User: The target is the phosphocarrier protein HPr from Planctomycetaceae, or possibly one domain of it: MQESVCRQNVTVKMKQGLHLRPISEIVRISRNYACDFKISNGSRSGNAKEIYDLLELKAMPETELVLEANGDDANKLIEEIVSFFESGYKKFEETIDPSD

The starting binder is an antibody Fv, numbered sequentially along each chain: VH: EVQLVESGGGLVQPGGSLRLSCAASGFTSSSPFTHWVRQAPGKGLEWVASIFASNGWKYYADSVKGRFTISADTSKNTAYLQMNSLRAEDTAVYYCARDERKLWVQYWGQGTLVTVSS VL: DIQMTQSPSSLSASVGDRVTITCRASQSIDFALAWYQQKPGKAPKLLIYSDSNLYSGVPSRFSGSRSGTDFTLTISSLQPEDFATYYCQQFLIIPFTFGQGTKVEIK

In silico complex, binder last:
Amino acid sequence: MQESVCRQNVTVKMKQGLHLRPISEIVRISRNYACDFKISNGSRSGNAKEIYDLLELKAMPETELVLEANGDDANKLIEEIVSFFESGYKKFEETIDPSD
Amino acid sequence: EVQLVESGGGLVQPGGSLRLSCAASGFTSSSPFTHWVRQAPGKGLEWVASIFASNGWKYYADSVKGRFTISADTSKNTAYLQMNSLRAEDTAVYYCARDERKLWVQYWGQGTLVTVSS
Amino acid sequence: DIQMTQSPSSLSASVGDRVTITCRASQSIDFALAWYQQKPGKAPKLLIYSDSNLYSGVPSRFSGSRSGTDFTLTISSLQPEDFATYYCQQFLIIPFTFGQGTKVEIK
Repeated sequence: MQESVCRQNVTVKMKQGLHLRPISEIVRISRNYACDFKISNGSRSGNAKEIYDLLELKAMPETELVLEANGDDANKLIEEIVSFFESGYKKFEETIDPSD
Repeated sequence: EVQLVESGGGLVQPGGSLRLSCAASGFTSSSPFTHWVRQAPGKGLEWVASIFASNGWKYYADSVKGRFTISADTSKNTAYLQMNSLRAEDTAVYYCARDERKLWVQYWGQGTLVTVSS
Repeated sequence: DIQMTQSPSSLSASVGDRVTITCRASQSIDFALAWYQQKPGKAPKLLIYSDSNLYSGVPSRFSGSRSGTDFTLTISSLQPEDFATYYCQQFLIIPFTFGQGTKVEIK
């Protein structure tokens, strides 16, 4: 078992929660790194390189998520993902579903 | 065995409305995306809308935002596309489609024709 | 949005020919591309997923490859049932755009 595990908490700031558009970007970032990357919402956990896993977190606005990466460059991956949750997500946030 | 059956297509005047249905049967998974993809006569495929059934998240192409609404009734294994303010350029065969948690589409319905004409 | 540019828009070929169709993404989509085959009056069917993986039941004469943002579908020896229109689709980022299609016709 590797001992170099990087763990961070982030908050979902997207008004519509962790929906498909920001998830697609998280997956794209994650796939640039060889390390294992997991995101958890309480008891729900998923591989952050898989879109469906992240959709099934069902992370609503203001949910606190746990990021956990293990392997080479895990620190760099986590840093980039934290930056996304802090500010980068704004480019991928879209207007609310027009069904009102 | 897996089936998707679209219904609700027809002829409608510009500005009118139609509601398409996509009845699914034979699926064992409870959480796929359902997609609507359209094809104008003699033209290519265009993604229209998707719904993730487990939480009801909905996604639309820019060309239909504000006019079309995708929905699902999981108890009936049926997805819907409510099409309002229809225009001539919405004339197409509308396919419903499902993936198996990979986003690439494995299963397609037969399509239902929507014609928007004066 | 990611634009998918297919070329050629049509081609004529004979049975036994090697056919190559290309699809270019306007930005990186990694391996997130699928190829579909559509015959007149029929729904599309999946041929290749994740840029190079053959879907179940698809003949081995079909193959897919990637070089950067350029994706290629190859039919190594064209058969009569392969005359159809072929589409690529990216499935990384909403909207999940399709290429405009390539019609493969009998010469």

Where does it sit?

Advisor: On a mostly helical face, where the target's Leu20, Ile51, Tyr52 and Leu55 offer hydrophobic surface alongside charged Arg28, Arg31 and Glu56. All structures and changes in binding here are computed, not measured.

User: With that design as the reference, what do heavy Trp57Phe, heavy Tyr59Phe and light Phe96Leu do?

Advisor: The calculation strongly disfavors them. In the reference, Trp57 lies against target Leu18, His19 and Leu55, while Tyr59 and Phe96 meet target Leu20, Tyr59 also hydrogen-bonding to its backbone. The variant cannot be placed reliably, but smaller side chains and a missing hydroxyl plausibly loosen this patch.

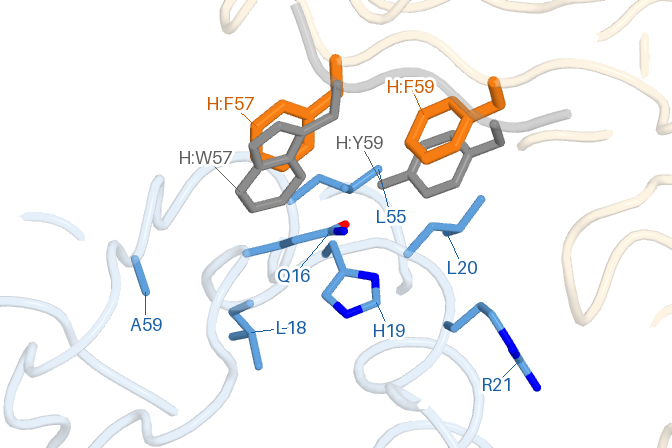
Heavy Trp57Phe and Tyr59Phe near target Leu18, His19, Leu20 and Leu55, with old side chains gray, new ones orange and target residues blue. In every panel, a dashed line is a polar contact in that particular model; the description keeps to bonds found in a majority of the models.

User: What about heavy Asp99Tyr, Arg101Tyr and Leu103Phe in CDR-H3?

Advisor: Predicted binding is far weaker, with no dependable pose. All three original residues touch target Tyr52. Asp99 hydrogen-bonds to it, and Arg101 forms salt bridges with target Asp53 and Glu56. The new rings remove both charges and may crowd the tyrosine.

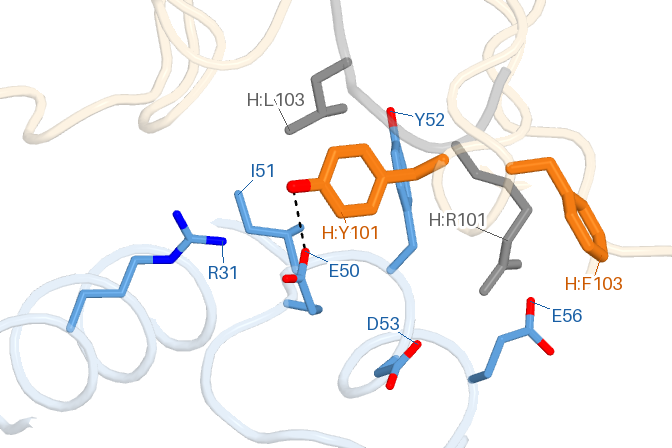
Heavy Arg101Tyr and Leu103Phe beside target Ile51, Tyr52, Asp53 and Glu56.

User: And heavy Tyr59Leu with light Phe31Ala and Ile94Glu?

Advisor: This variant is heavily disfavored, and its position is uncertain. Leucine cannot make Tyr59's hydrogen bond, alanine lacks the ring that rests on target Arg31, and glutamate puts charge where Ile94 meets target Leu20. Any of these could be costly.

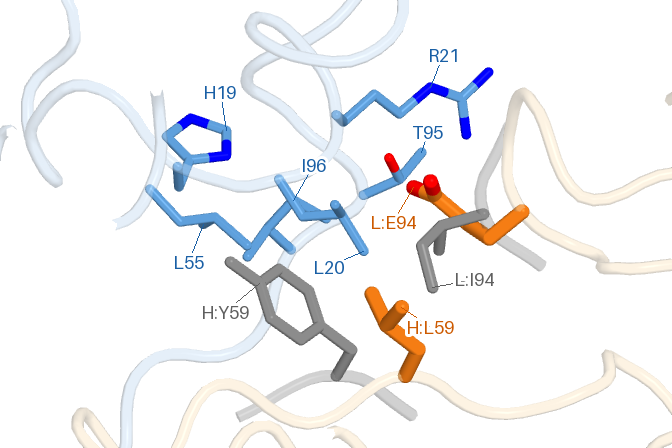
Heavy Tyr59Leu and light Ile94Glu near target His19, Leu20 and Arg21.

User: How do heavy Ser31Ile and Leu103Ile fare?

Advisor: They are predicted to bind much more weakly. Ser31, in CDR-H1, has no lasting contact, whereas Leu103 nestles against target Ile51 and Tyr52. Isoleucine branches nearer the backbone and may fit less well, but without a reliable pose the cause stays open.

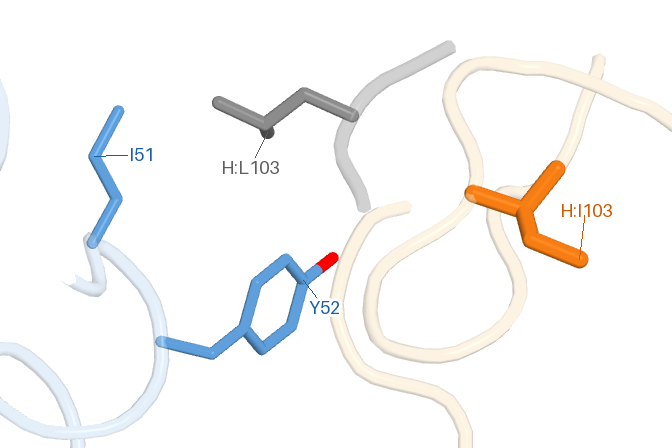
Heavy Leu103Ile by target Ile51 and Tyr52, with the variant overlaid on the reference pose.

User: What follows from heavy Phe52Lys with light Asp30Trp and Ile93Arg?

Advisor: The calculation strongly disfavors the set and finds no settled placement. Heavy Phe52, in CDR-H2, covers target Tyr52, Leu55 and Glu56, and a charged chain probably substitutes poorly for its ring. The original light residues only graze target Arg31 and Ser24.

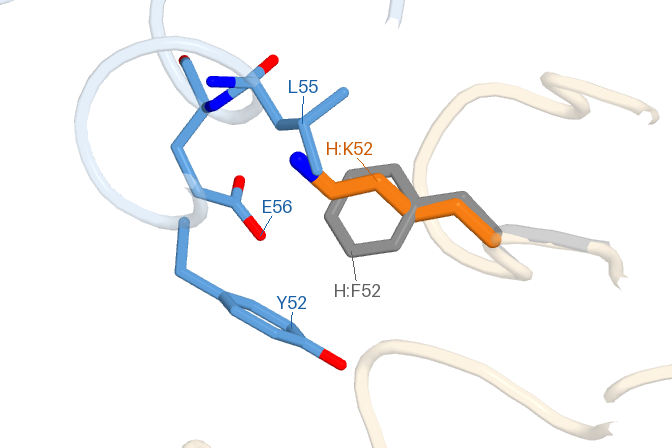
Heavy Phe52Lys by target Tyr52, Leu55 and Glu56, superimposed on the reference pose.

User: And heavy Ser31Asn with Phe52Arg?

Advisor: Binding is again predicted to be far weaker, with the pose unresolved. Ser31 has no steady contact to lose, so suspicion falls on losing the heavy Phe52 ring, even with target Glu56 nearby to attract an arginine.

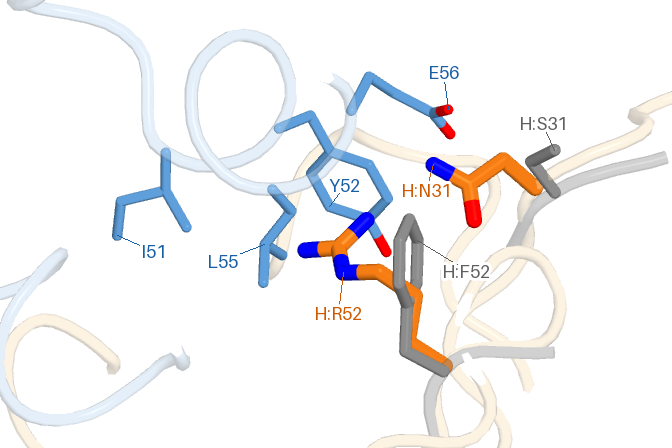
Heavy Phe52Arg and Ser31Asn near target Tyr52, Leu55 and Glu56, laid onto the reference pose.

User: What about heavy Asp99Leu and Arg101Gln?

Advisor: The pair is disfavored by the calculation. No trustworthy pose emerges, but leucine cannot keep Asp99's hydrogen bond to target Tyr52, and neutral glutamine cannot keep Arg101's salt bridges.

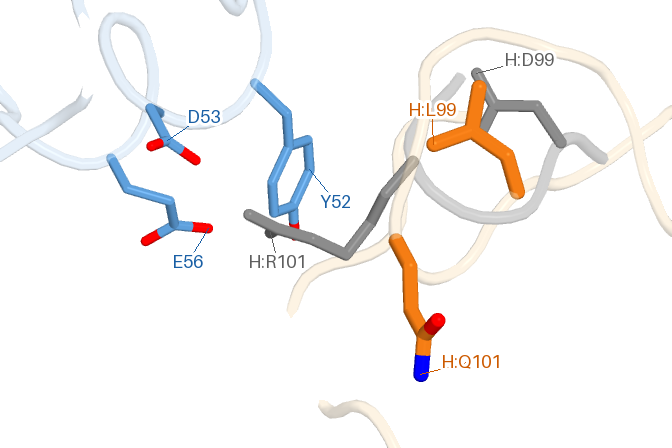
Heavy Arg101Gln and Asp99Leu beside target Tyr52, Asp53 and Glu56.

User: How do heavy Phe52Tyr, heavy Val105Leu and light Asp30Phe compare?

Advisor: This variant is predicted to bind far more tightly and becomes the reference. In CDR-L1, Asp30 only brushes target Arg31, whereas Phe30 spreads over Arg28, Arg31 and Asn32, and an aromatic face suits arginine's flat end. Heavy Tyr52 keeps a ring against target Tyr52 and Leu55, and light Ile94 gains target Arg21. Heavy position 105 makes no steady contact either way. Phe30 is a plausible contributor, though it is not isolated.

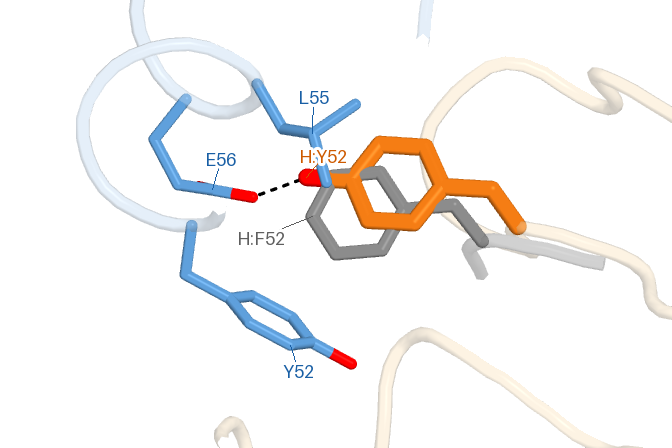
Heavy Phe52Tyr against target Tyr52, Leu55 and Glu56.

User: What do light Ala32Asp and Phe91Tyr do?

Advisor: The calculation favors them, and both carry forward. Ala32 hardly reaches target Arg31, but Asp32 forms a salt bridge with it, the likeliest source of the gain. Either ring at light 91 just skims target Ile51, and light Ile93 now leans on target Arg28.

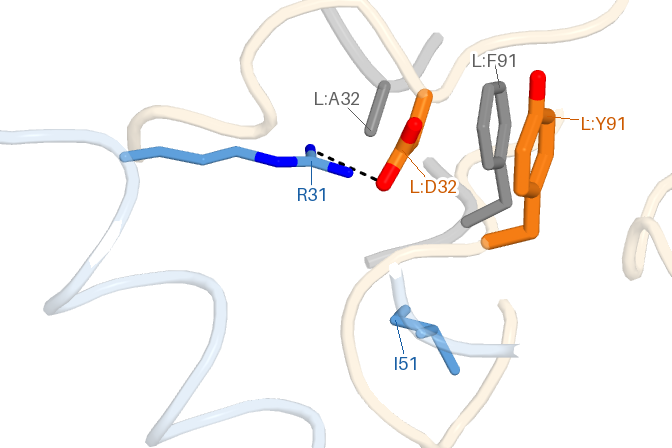
Light Ala32Asp and Phe91Tyr with target Arg31 and Ile51.

User: And heavy Trp57Leu, Tyr59Gln and Arg101Asn?

Advisor: Much weaker binding is predicted, with no convincing placement. In the current reference, Trp57 hydrogen-bonds to the backbone of target Gln16, Tyr59 to His19 and the Leu20 backbone, and Arg101 pairs with Glu56. Smaller side chains probably cannot reproduce those bonds and the surrounding packing.

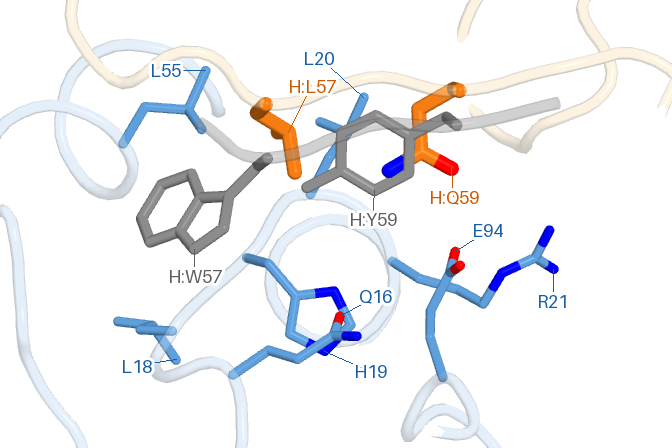
Heavy Trp57Leu and Tyr59Gln near target Gln16, Leu18, His19, Leu20 and Leu55.

User: What about light Ile93Leu and Ile94Val in CDR-L3?

Advisor: They are predicted to bind more weakly. Leu93 keeps target Arg28 and adds Ser24, but the shorter Val94 holds only target Leu20 and loses Arg21. Reach at light 94 may matter.

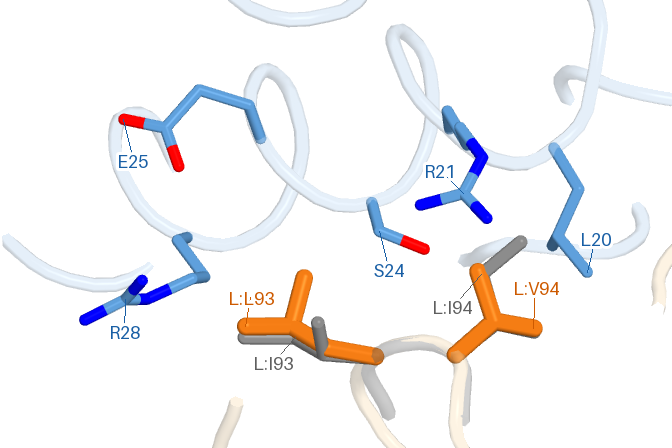
Light Ile94Val and Ile93Leu along target Leu20, Arg21, Ser24 and Arg28.

User: And heavy Asn55Met with light Ile94Leu?

Advisor: This pair is favored by the calculation and enters the reference. Asn55 only grazes target Lys58 and Met60, while Met55 settles against Lys58, perhaps along its hydrocarbon stem. Leu94 retains target Leu20 and Arg21, and heavy Tyr59 gains Arg21. Either replacement could be responsible.

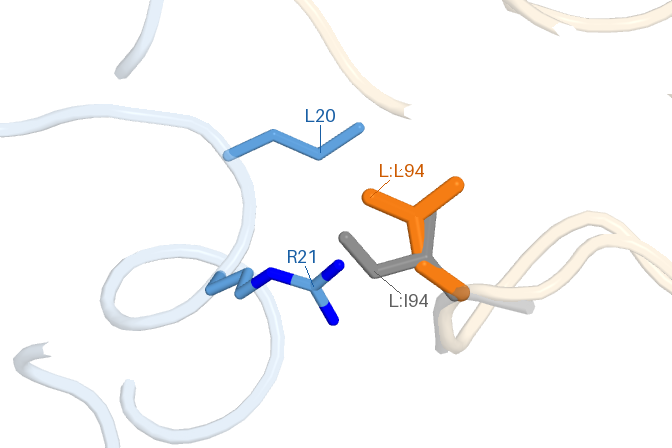
Light Ile94Leu beside target Leu20 and Arg21.

User: How do heavy Phe33Leu and light Leu94Ile fare?

Advisor: Predicted binding is about the same, so the reference stays. Leu33, in CDR-H1, loses target Leu20 but keeps Tyr52 and Leu55, and its backbone hydrogen-bonds to that tyrosine. Light 94 and heavy Tyr59 both lose target Arg21. The new bond may offset those losses.

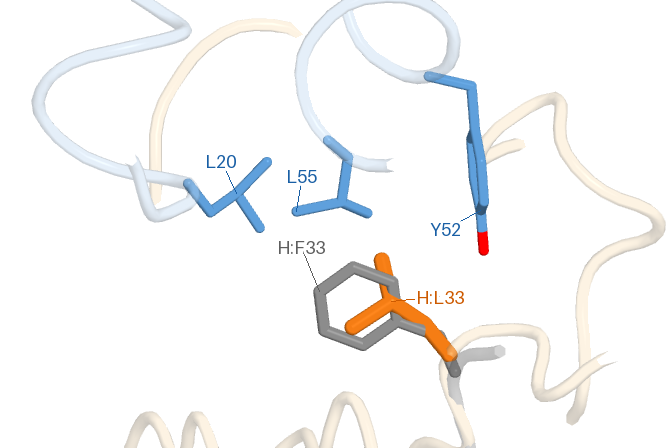
Heavy Phe33Leu near target Leu20, Tyr52 and Leu55.

User: What about heavy Ser54Asp and light Phe96Trp?

Advisor: The calculation shows little change, and neither is kept. Ser54 scarcely touches target Lys58. Asp54 forms a salt bridge with it but sits near the like-charged Glu56, which may cancel the benefit. Trp96 meets target Leu20 as Phe96 does, and heavy Tyr52 gains a hydrogen bond to the target's Leu55 backbone.

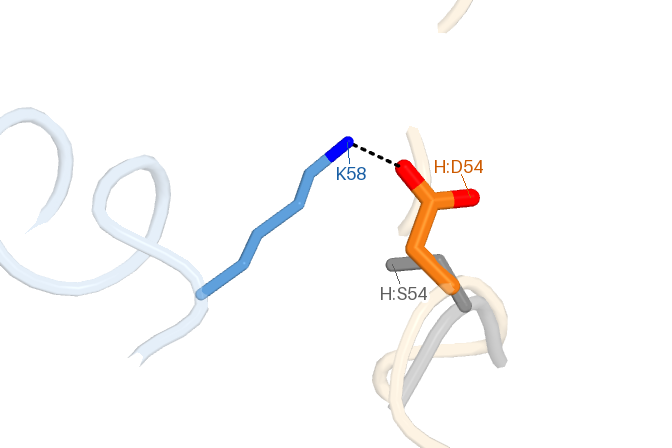
Heavy Ser54Asp next to target Lys58.

User: And heavy Tyr52Phe with light Leu94Ile?

Advisor: Predicted binding is essentially unchanged, and the reference stands. Heavy Tyr52 hydrogen-bonds to target Glu56 in the reference. Phenylalanine gives up that bond, keeps target Leu55 and adds target Tyr52, suggesting that the ring matters more than its hydroxyl. Ile94 keeps target Leu20 and Arg21, though heavy Tyr59 loses Arg21.

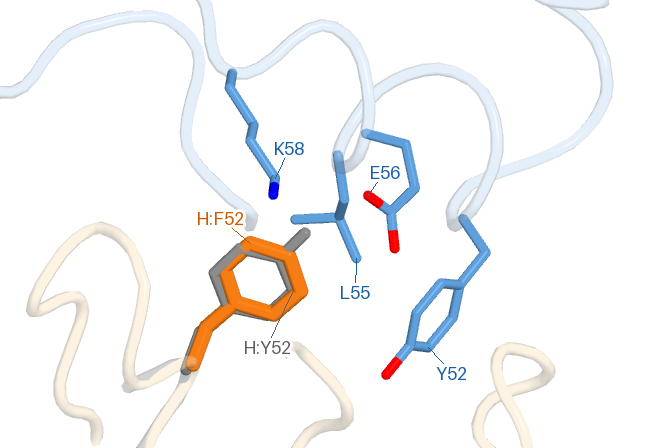
Heavy Tyr52Phe among target Tyr52, Leu55, Glu56 and Lys58.

User: Which design is best overall?

Advisor: The one carrying heavy Phe52Tyr, Asn55Met and Val105Leu with light Asp30Phe, Ala32Asp, Phe91Tyr and Ile94Leu. It has a confidently modelled interface and is predicted to bind far more tightly than the start: VH: EVQLVESGGGLVQPGGSLRLSCAASGFTSSSPFTHWVRQAPGKGLEWVASIYASMGWKYYADSVKGRFTISADTSKNTAYLQMNSLRAEDTAVYYCARDERKLWLQYWGQGTLVTVSS VL: DIQMTQSPSSLSASVGDRVTITCRASQSIFFDLAWYQQKPGKAPKLLIYSDSNLYSGVPSRFSGSRSGTDFTLTISSLQPEDFATYYCQQYLILPFTFGQGTKVEIK

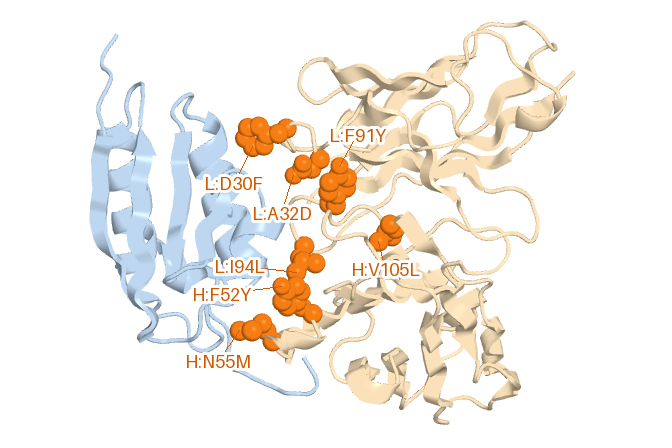
The final complex, with the target pale blue, the binder pale orange and side chains that differ from the start as orange spheres.

User: What does this target want from a binder?

Advisor: The predictions favor aromatic residues at heavy 52, 57 and 59, covering target Leu55 and Leu18 to Leu20, with Trp57 and Tyr59 also supplying hydrogen bonds. Around target Tyr52 and Glu56, they favor keeping heavy Asp99, Arg101 and Leu103. The target's Arg28 and Arg31 suit rings at light 30 and 31 and an aspartate at light 32. Target Leu20 suits leucine or isoleucine at light 94 and a ring at light 96, while target Lys58 accommodates methionine at heavy 55.

The calculation disfavors variants that put positive charge at heavy 52, shrink heavy 57 and 59, strip the charges from heavy 99 and 101, or make light 94 short or acidic. Because replacements come in groups, each preference at a single position remains an inference.